The target was a bacterial THAP4-like heme-binding beta-barrel domain-containing protein.

Target sequence: MEPVTKDYGLSLLPPFQCFMGQWEGLCKTFGLDGNFLEASAVHANIYWITPKIWHFHEHFENLYGYGEAVFHSDIKVTGKTCYAEDAQLKLHGTELIPYNYIFKVESTVSQSVIFNNHYFIDPNNRRIITHKLRDGESYIFQIQDFVRVA

Starting minibinder: MRSRSEAVAAFEALFAGIEKFVRARYGAGNTRFVADDAFAAFLEFLEKGGFSARQRRYLLRRYYRRMRELRKEFRRARR

Predicted starting complex, target first:
Amino acid sequence: MEPVTKDYGLSLLPPFQCFMGQWEGLCKTFGLDGNFLEASAVHANIYWITPKIWHFHEHFENLYGYGEAVFHSDIKVTGKTCYAEDAQLKLHGTELIPYNYIFKVESTVSQSVIFNNHYFIDPNNRRIITHKLRDGESYIFQIQDFVRVA
Amino acid sequence: MRSRSEAVAAFEALFAGIEKFVRARYGAGNTRFVADDAFAAFLEFLEKGGFSARQRRYLLRRYYRRMRELRKEFRRARR
Repeated sequence: MEPVTKDYGLSLLPPFQCFMGQWEGLCKTFGLDGNFLEASAVHANIYWITPKIWHFHEHFENLYGYGEAVFHSDIKVTGKTCYAEDAQLKLHGTELIPYNYIFKVESTVSQSVIFNNHYFIDPNNRRIITHKLRDGESYIFQIQDFVRVA
Repeated sequence: MRSRSEAVAAFEALFAGIEKFVRARYGAGNTRFVADDAFAAFLEFLEKGGFSARQRRYLLRRYYRRMRELRKEFRRARR
């Protein structure tokens, strides 16, 4: 007998499928005291390369400073978990329950670690809560809100 | 409390290290990760430097300007 689960009103998809598409978002950065520090516009393009490897690409454009940054990874899926590793990072992700995912991203060249918790409000709207650590100490957190545009 | 010129001098000494760190990773695919590490170092500098709120805002703007200049330099070098 399966455990009783709450109906969230969202269609069930295979693990990680809900991420696929193009997204536009806003990333707000806060200090540990809750003070706002900066914001970036974010554009994401996420798609399957194969049935077991997905590509995650985010472009950040800072709204209060002058700079751009890119994050990307080709991520291997096994069941409800995923993994990636390259010269700069090691990434481990897990579906906790449908539409709720947690990722740990570790630098392979520094003592930086990032935890991202992804919440899908509905299939076209998601929020990310991010905690960033250096040498085991939290130093900022971020809130990112995305709307699917394709 | 540091004077404005002392604050700028301290910042430029820090930024020299950040610049060296960023240059060593020029051409890396995940520039967000490099930017995050640089920003963490800068935030630690701001936290420990005894700056006023006005000075922190000024140094934050200066940090982003200097980072933008580096990014423009890297874009030109890729061509």

All structures and effects on binding described here came from computation, not from experiment.

The first candidate made the replacements F33Q/R75K, in the binder's second and third helices. The starting design had no reliable docked position, so neither old residue had known contacts. The pair ranked worse. It did not dock convincingly either, leaving no structural explanation.

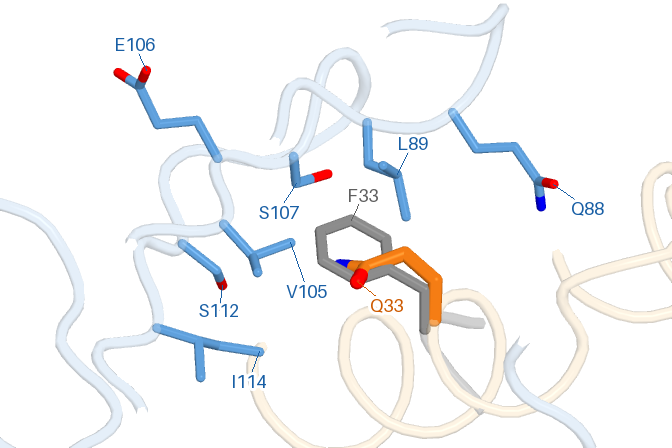
F33Q near target Leu89, Val105 and Ile114, with the old side chain in gray, the new one in orange and target residues in blue. In every panel, a dashed line is a polar contact in that particular model; the description keeps to bonds found in a majority of the models.

D37L/A40D removed one acid from helix 2 and added another, again at positions with no known partners. The predicted effect was negative, and the binder's placement stayed too uncertain to say why.

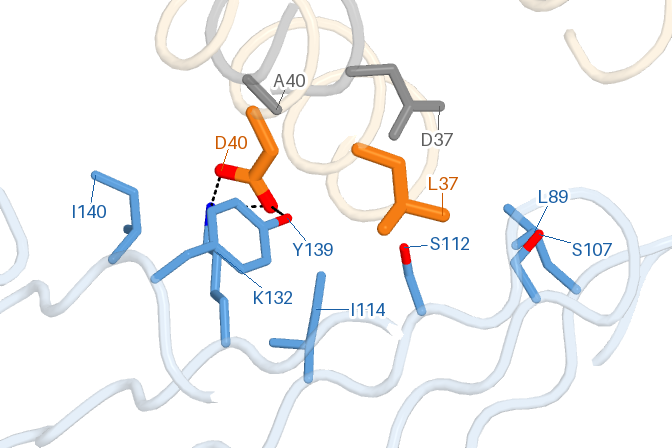
D37L/A40D with target Ser112, Lys132 and Tyr139.

R32K/R65I replaced arginines in helices 2 and 3, neither with an assignable contact. Predicted affinity was about the same. No dependable binding mode emerged, and the starting design remained the parent sequence.

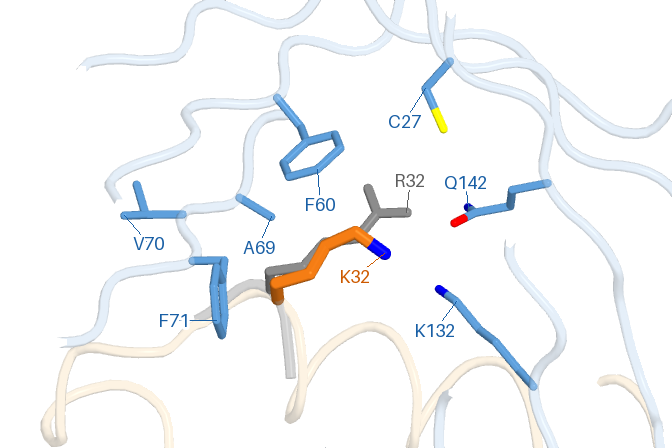
R32K beside target Phe60, Phe71 and Lys132.

N30F/R65G put an aromatic ring in the loop before helix 2 and a glycine in helix 3, where the old contacts were likewise unknown. By the model, this candidate was less likely to bind. Glycine tends to weaken helices, but without a trustworthy complex that was only a guess at the cause.

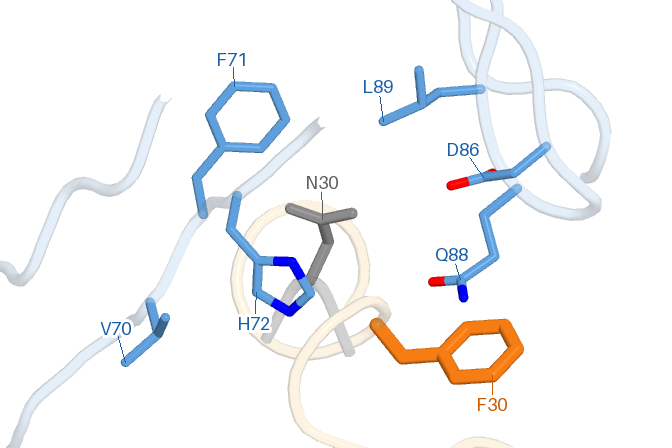
N30F near target Phe71, His72 and Gln88.

A40P/Y64F changed an alanine in helix 2 and a tyrosine in helix 3, both without established partners. It ranked worse and still lacked a settled position. Proline may have disturbed the helix, though no contacts could confirm this.

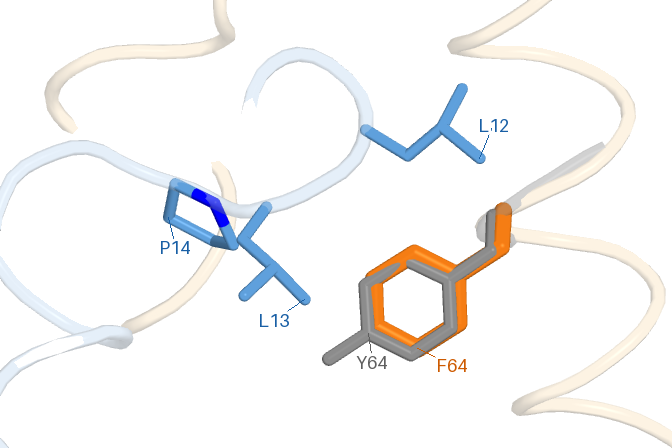
Y64F near target Leu12, Leu13 and Pro14, with the old binder laid onto the new pose.

G29E/Y64K placed charges in the binder's loop and helix 3, replacing residues whose contacts were also undefined. This was predicted to stabilize the complex greatly, and it became the parent sequence. The binder now docked in a credible position: its Lys64 formed a salt bridge with target Glu38 and lay against target Gly65, while the backbone of its Glu29 hydrogen-bonded to target Gln88. Charge pairing and a less flexible loop could both have helped, and neither replacement was tested alone.

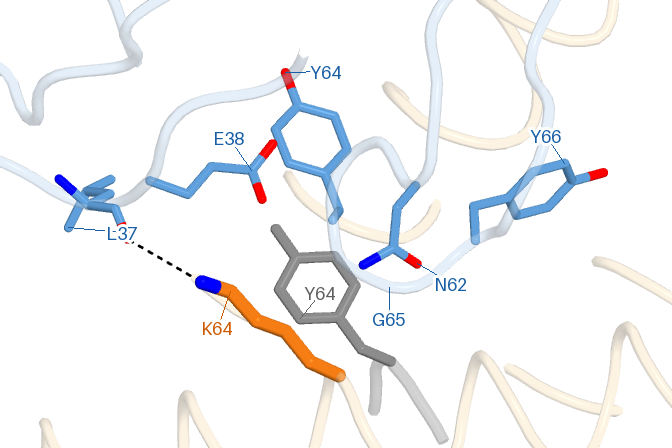
Y64K with target Leu37, Glu38, Tyr64 and Gly65.

Next came R32H/F33N, at the start of helix 2. Binder Arg32 had rested against target Phe60, Leu63 and Phe71, paired its backbone with Val70 and hydrogen-bonded to Gln142, close to the like charge of Lys132. Binder Phe33 had nestled among target Phe71, Leu89, Val105 and Ile114. Predicted affinity was far lower, and the defined binding mode vanished. A small polar asparagine probably suited that greasy patch poorly, although the histidine may have contributed.

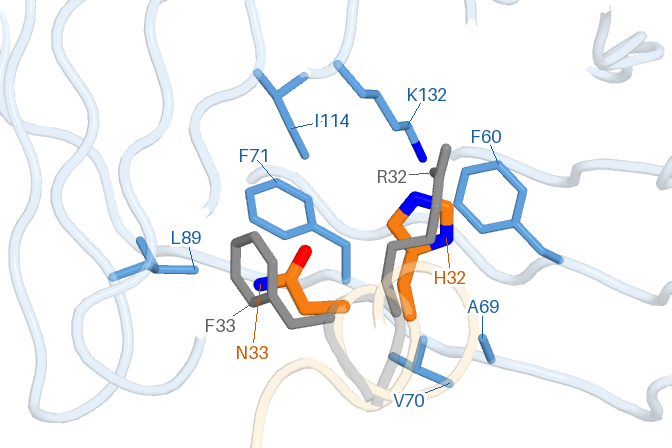
R32H/F33N among target Phe60, Phe71, Leu89, Ile114 and Lys132.

N30Q/F33L changed the same phenylalanine along with binder Asn30, which had touched target Phe71 and made hydrogen bonds to the His72 backbone and, through its own backbone, to Gln88. The candidate ranked far worse and could not be placed reliably. Leucine kept the hydrophobic character, so perhaps the patch needed a full aromatic ring, or the longer glutamine spoiled the loop's hydrogen bonding.

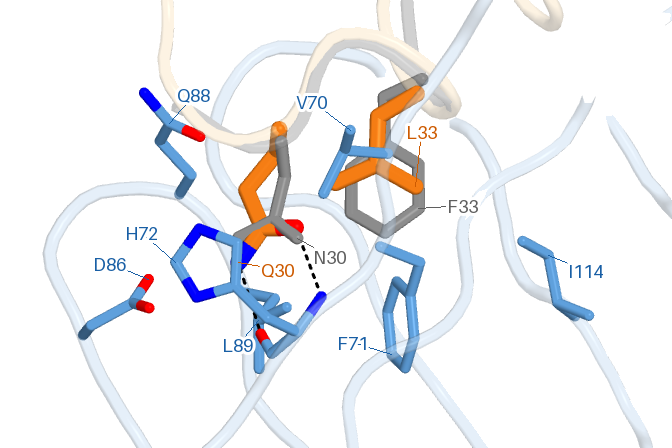
N30Q/F33L with target Phe71, His72, Gln88 and Leu89.

D36E/A41T sat further along helix 2. Binder Asp36 had made a hydrogen bond to target Tyr64 and a salt bridge with Lys132, whereas binder Ala41 only grazed target Arg134. The predicted effect was strongly negative, with no clear docking left. Since glutamate preserved the charge, one possible reason was that its extra length misplaced the carboxylate between its two partners.

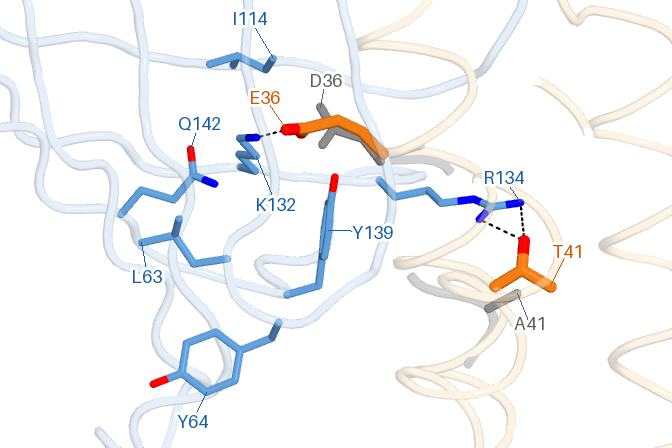
D36E/A41T near target Tyr64, Lys132 and Arg134.

A41T/R71H combined the same threonine with a replacement in helix 3, where binder Arg71 had leaned on target Tyr66 and hydrogen-bonded to its backbone. The model rated this candidate more likely to bind, and both replacements entered the parent sequence. Thr41 hydrogen-bonded to target Arg134, and His71 lay against target Tyr66 and Gly67. Binder Glu44 also gained a salt bridge with Arg134, and binder Glu29 and Thr31 added hydrogen bonds to the target, though Asn30 and Phe33 each lost a packing contact. Better engagement of Arg134 was a plausible reason. The result also pointed to D36E as the likelier problem in the previous pair.

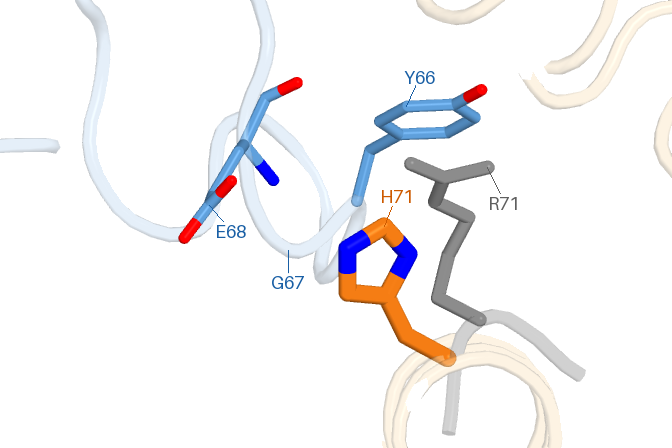
R71H beside target Tyr66, Gly67 and Glu68.

F39M/A53P replaced binder Phe39, which had covered target Leu37 and Tyr64 from helix 2, and Ala53 in helix 3, which had no lasting contact. It was predicted to destabilize the complex severely. Met39 merely brushed target Glu38 and Tyr66, and Pro53 stayed off the interface. Despite a few new contacts elsewhere, binder Val22 and Val34 came away from target Tyr66. A flexible methionine seemed a poor substitute for the broad ring, though an effect of proline on the fold remained possible.

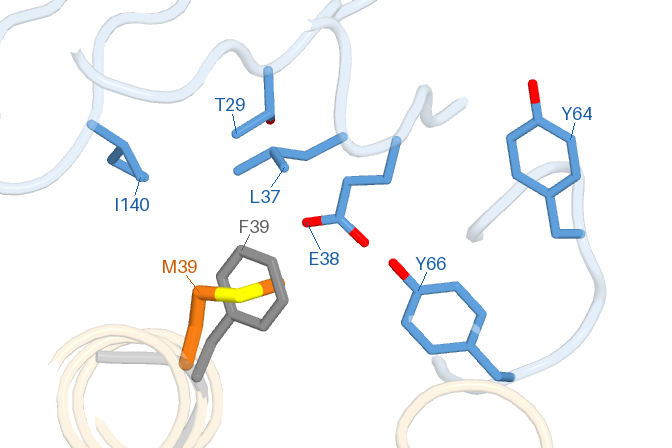
F39M with target Leu37, Glu38, Tyr64 and Tyr66.

T31N/R32L returned to the start of helix 2. Binder Thr31 had touched target Tyr66 and hydrogen-bonded to the backbone of Glu68 and Val70. Binder Arg32, still against target Phe60 and Phe71 and near Lys132, by now had a salt bridge with Glu58. Predicted affinity was higher, making this the new parent sequence. Asn31 kept the hydrogen bonds and packed against target Ala69 instead, while Leu32 kept both aromatic neighbors and the backbone pairing with Val70. Binder Phe33 also picked up target Ser112 and Ile114. Removing a positive charge from a hydrophobic spot near a lysine may have outweighed the lost salt bridge, but the asparagine's share could not be separated.

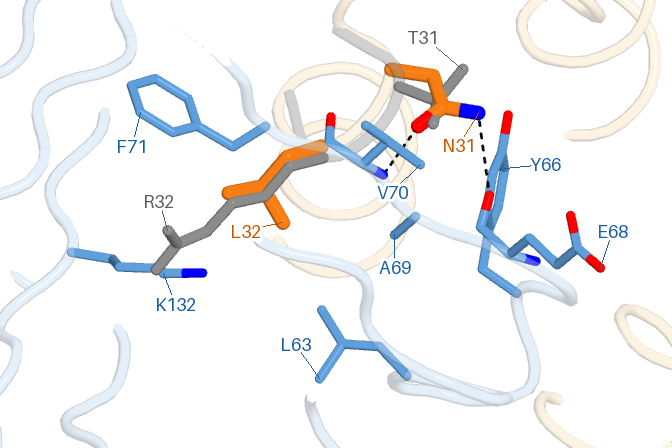
T31N/R32L along target Glu68, Ala69, Val70 and Phe71, with Lys132 also drawn.

N31W/D37W introduced two tryptophans into helix 2. Besides the bonds from binder Asn31 to the target's strand, this affected binder Asp37, which had hydrogen-bonded to target Ser110 and Ser112 and, by its backbone, to Arg134. The candidate was much less likely to bind, by the model, and had no credible position on the target. Bulky rings presumably could not reproduce the close polar contacts of these short side chains.

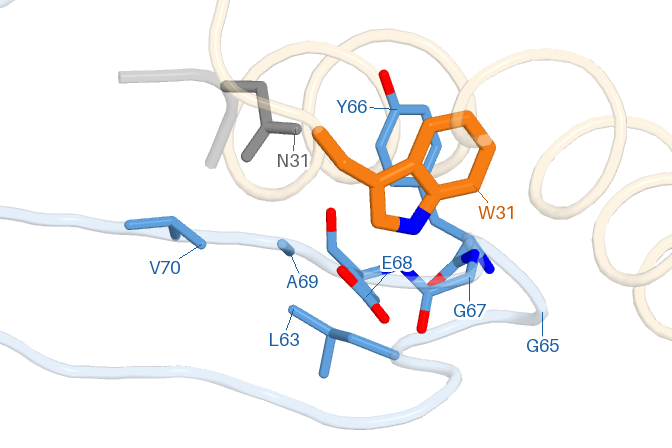
N31W near target Glu68, Ala69 and Val70, with the variant laid onto the earlier design's pose.

F39L/T41A replaced the binder's ring over target Leu37 and Tyr64 and the threonine bonded to target Arg134. It ranked far worse. Leu39 contacted target Ile140 instead of the old partners, Ala41 only skimmed Arg134, and binder Val22, Glu29 and Asn31 each lost a contact, with two new hydrogen bonds from helix 3 in exchange. Both replacements gave up an interaction, but the similar result with methionine suggested that position 39 needed its aromatic ring.

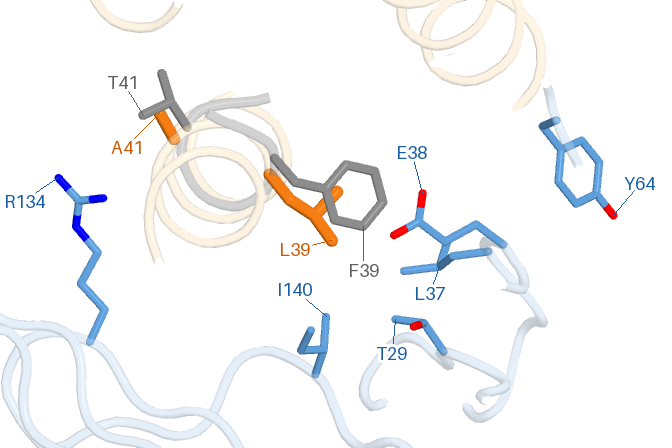
F39L/T41A with target Leu37, Tyr64, Arg134 and Ile140.

A35I/A40Q enlarged two alanines in helix 2. Binder Ala35 had sat against target Tyr64 and Tyr66, and binder Ala40 against target Arg134 and Tyr139. The predicted effect was large and negative. Both new side chains kept those neighbors and helix 3 added two contacts, but binder Val22 and Val34 lost target Tyr66, and binder Asn31 lost its bond to target Glu68. The added bulk probably kept the helix from seating closely.

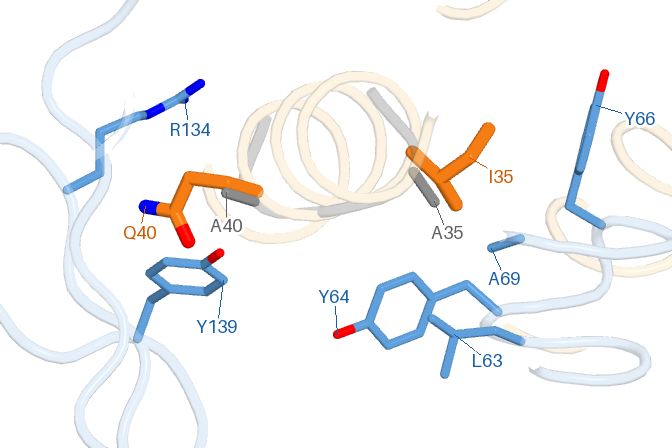
A35I/A40Q against target Tyr64, Tyr66, Arg134 and Tyr139.

A53P/A77E replaced two helix 3 alanines that made no consistent contact with the target. Predicted affinity was essentially unchanged, so the parent sequence was kept. Neither new residue engaged the target, although binder Glu29 and Asn31 each dropped a contact. Proline thus appeared tolerable at position 53, making F39M the likelier cause of the earlier loss.

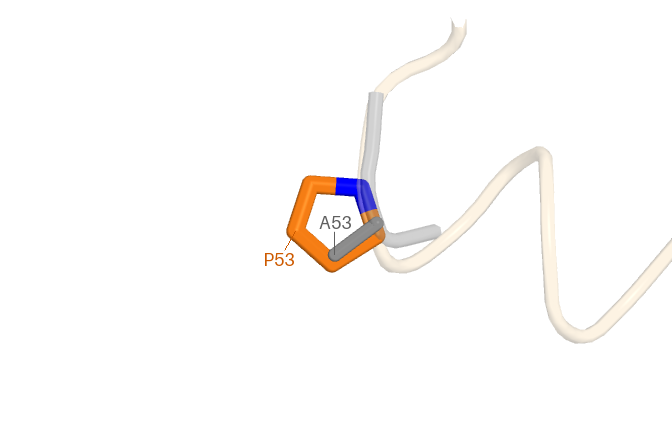
A53P, with no target residue close enough to be drawn.

The best design overall carried G29E/T31N/R32L/A41T/Y64K/R71H. It ranked far better than the start and had a confidently predicted interface.

Final sequence: MRSRSEAVAAFEALFAGIEKFVRARYGAENNLFVADDAFATFLEFLEKGGFSARQRRYLLRRYKRRMRELHKEFRRARR

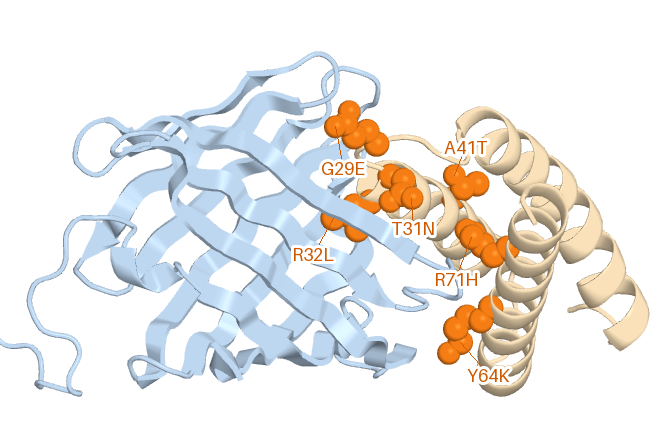
The whole final complex, with the target in pale blue, the binder in pale orange and side chains that differ from the start as orange spheres.

For this target, the predictions favored an interface carried by the binder's second helix and the loop before it. Binder Glu29 and Asn30 hydrogen-bonded to target His72, and a short polar residue at 31 bonded to the backbone of target Glu68 and Val70. Hydrophobic side chains suited the next positions: leucine at 32 against target Phe60 and Phe71, and phenylalanine at 33 against target Leu89, Val105 and Ile114. A second phenylalanine, at 39, covered target Leu37 and Tyr64, with alanines at 35 and 40 apparently allowing a close fit.

The favored polar partners were binder Asp36 for target Tyr64 and Lys132, binder Asp37 for target Ser110 and Ser112, and binder Thr41 and Glu44 for target Arg134. Helix 3, including Lys64 and His71, lay along the target's loop from Tyr64 to Gly67. The salt bridge from binder Lys64 to target Glu38 was absent from the final model, so it did not appear essential.

The predictions argued against replacing either of those phenylalanines, lengthening binder Asn30 or Asp36, or adding bulk at binder positions 31, 35, 37 and 40. Because replacements always came in pairs, these preferences were inferences and not individually isolated effects.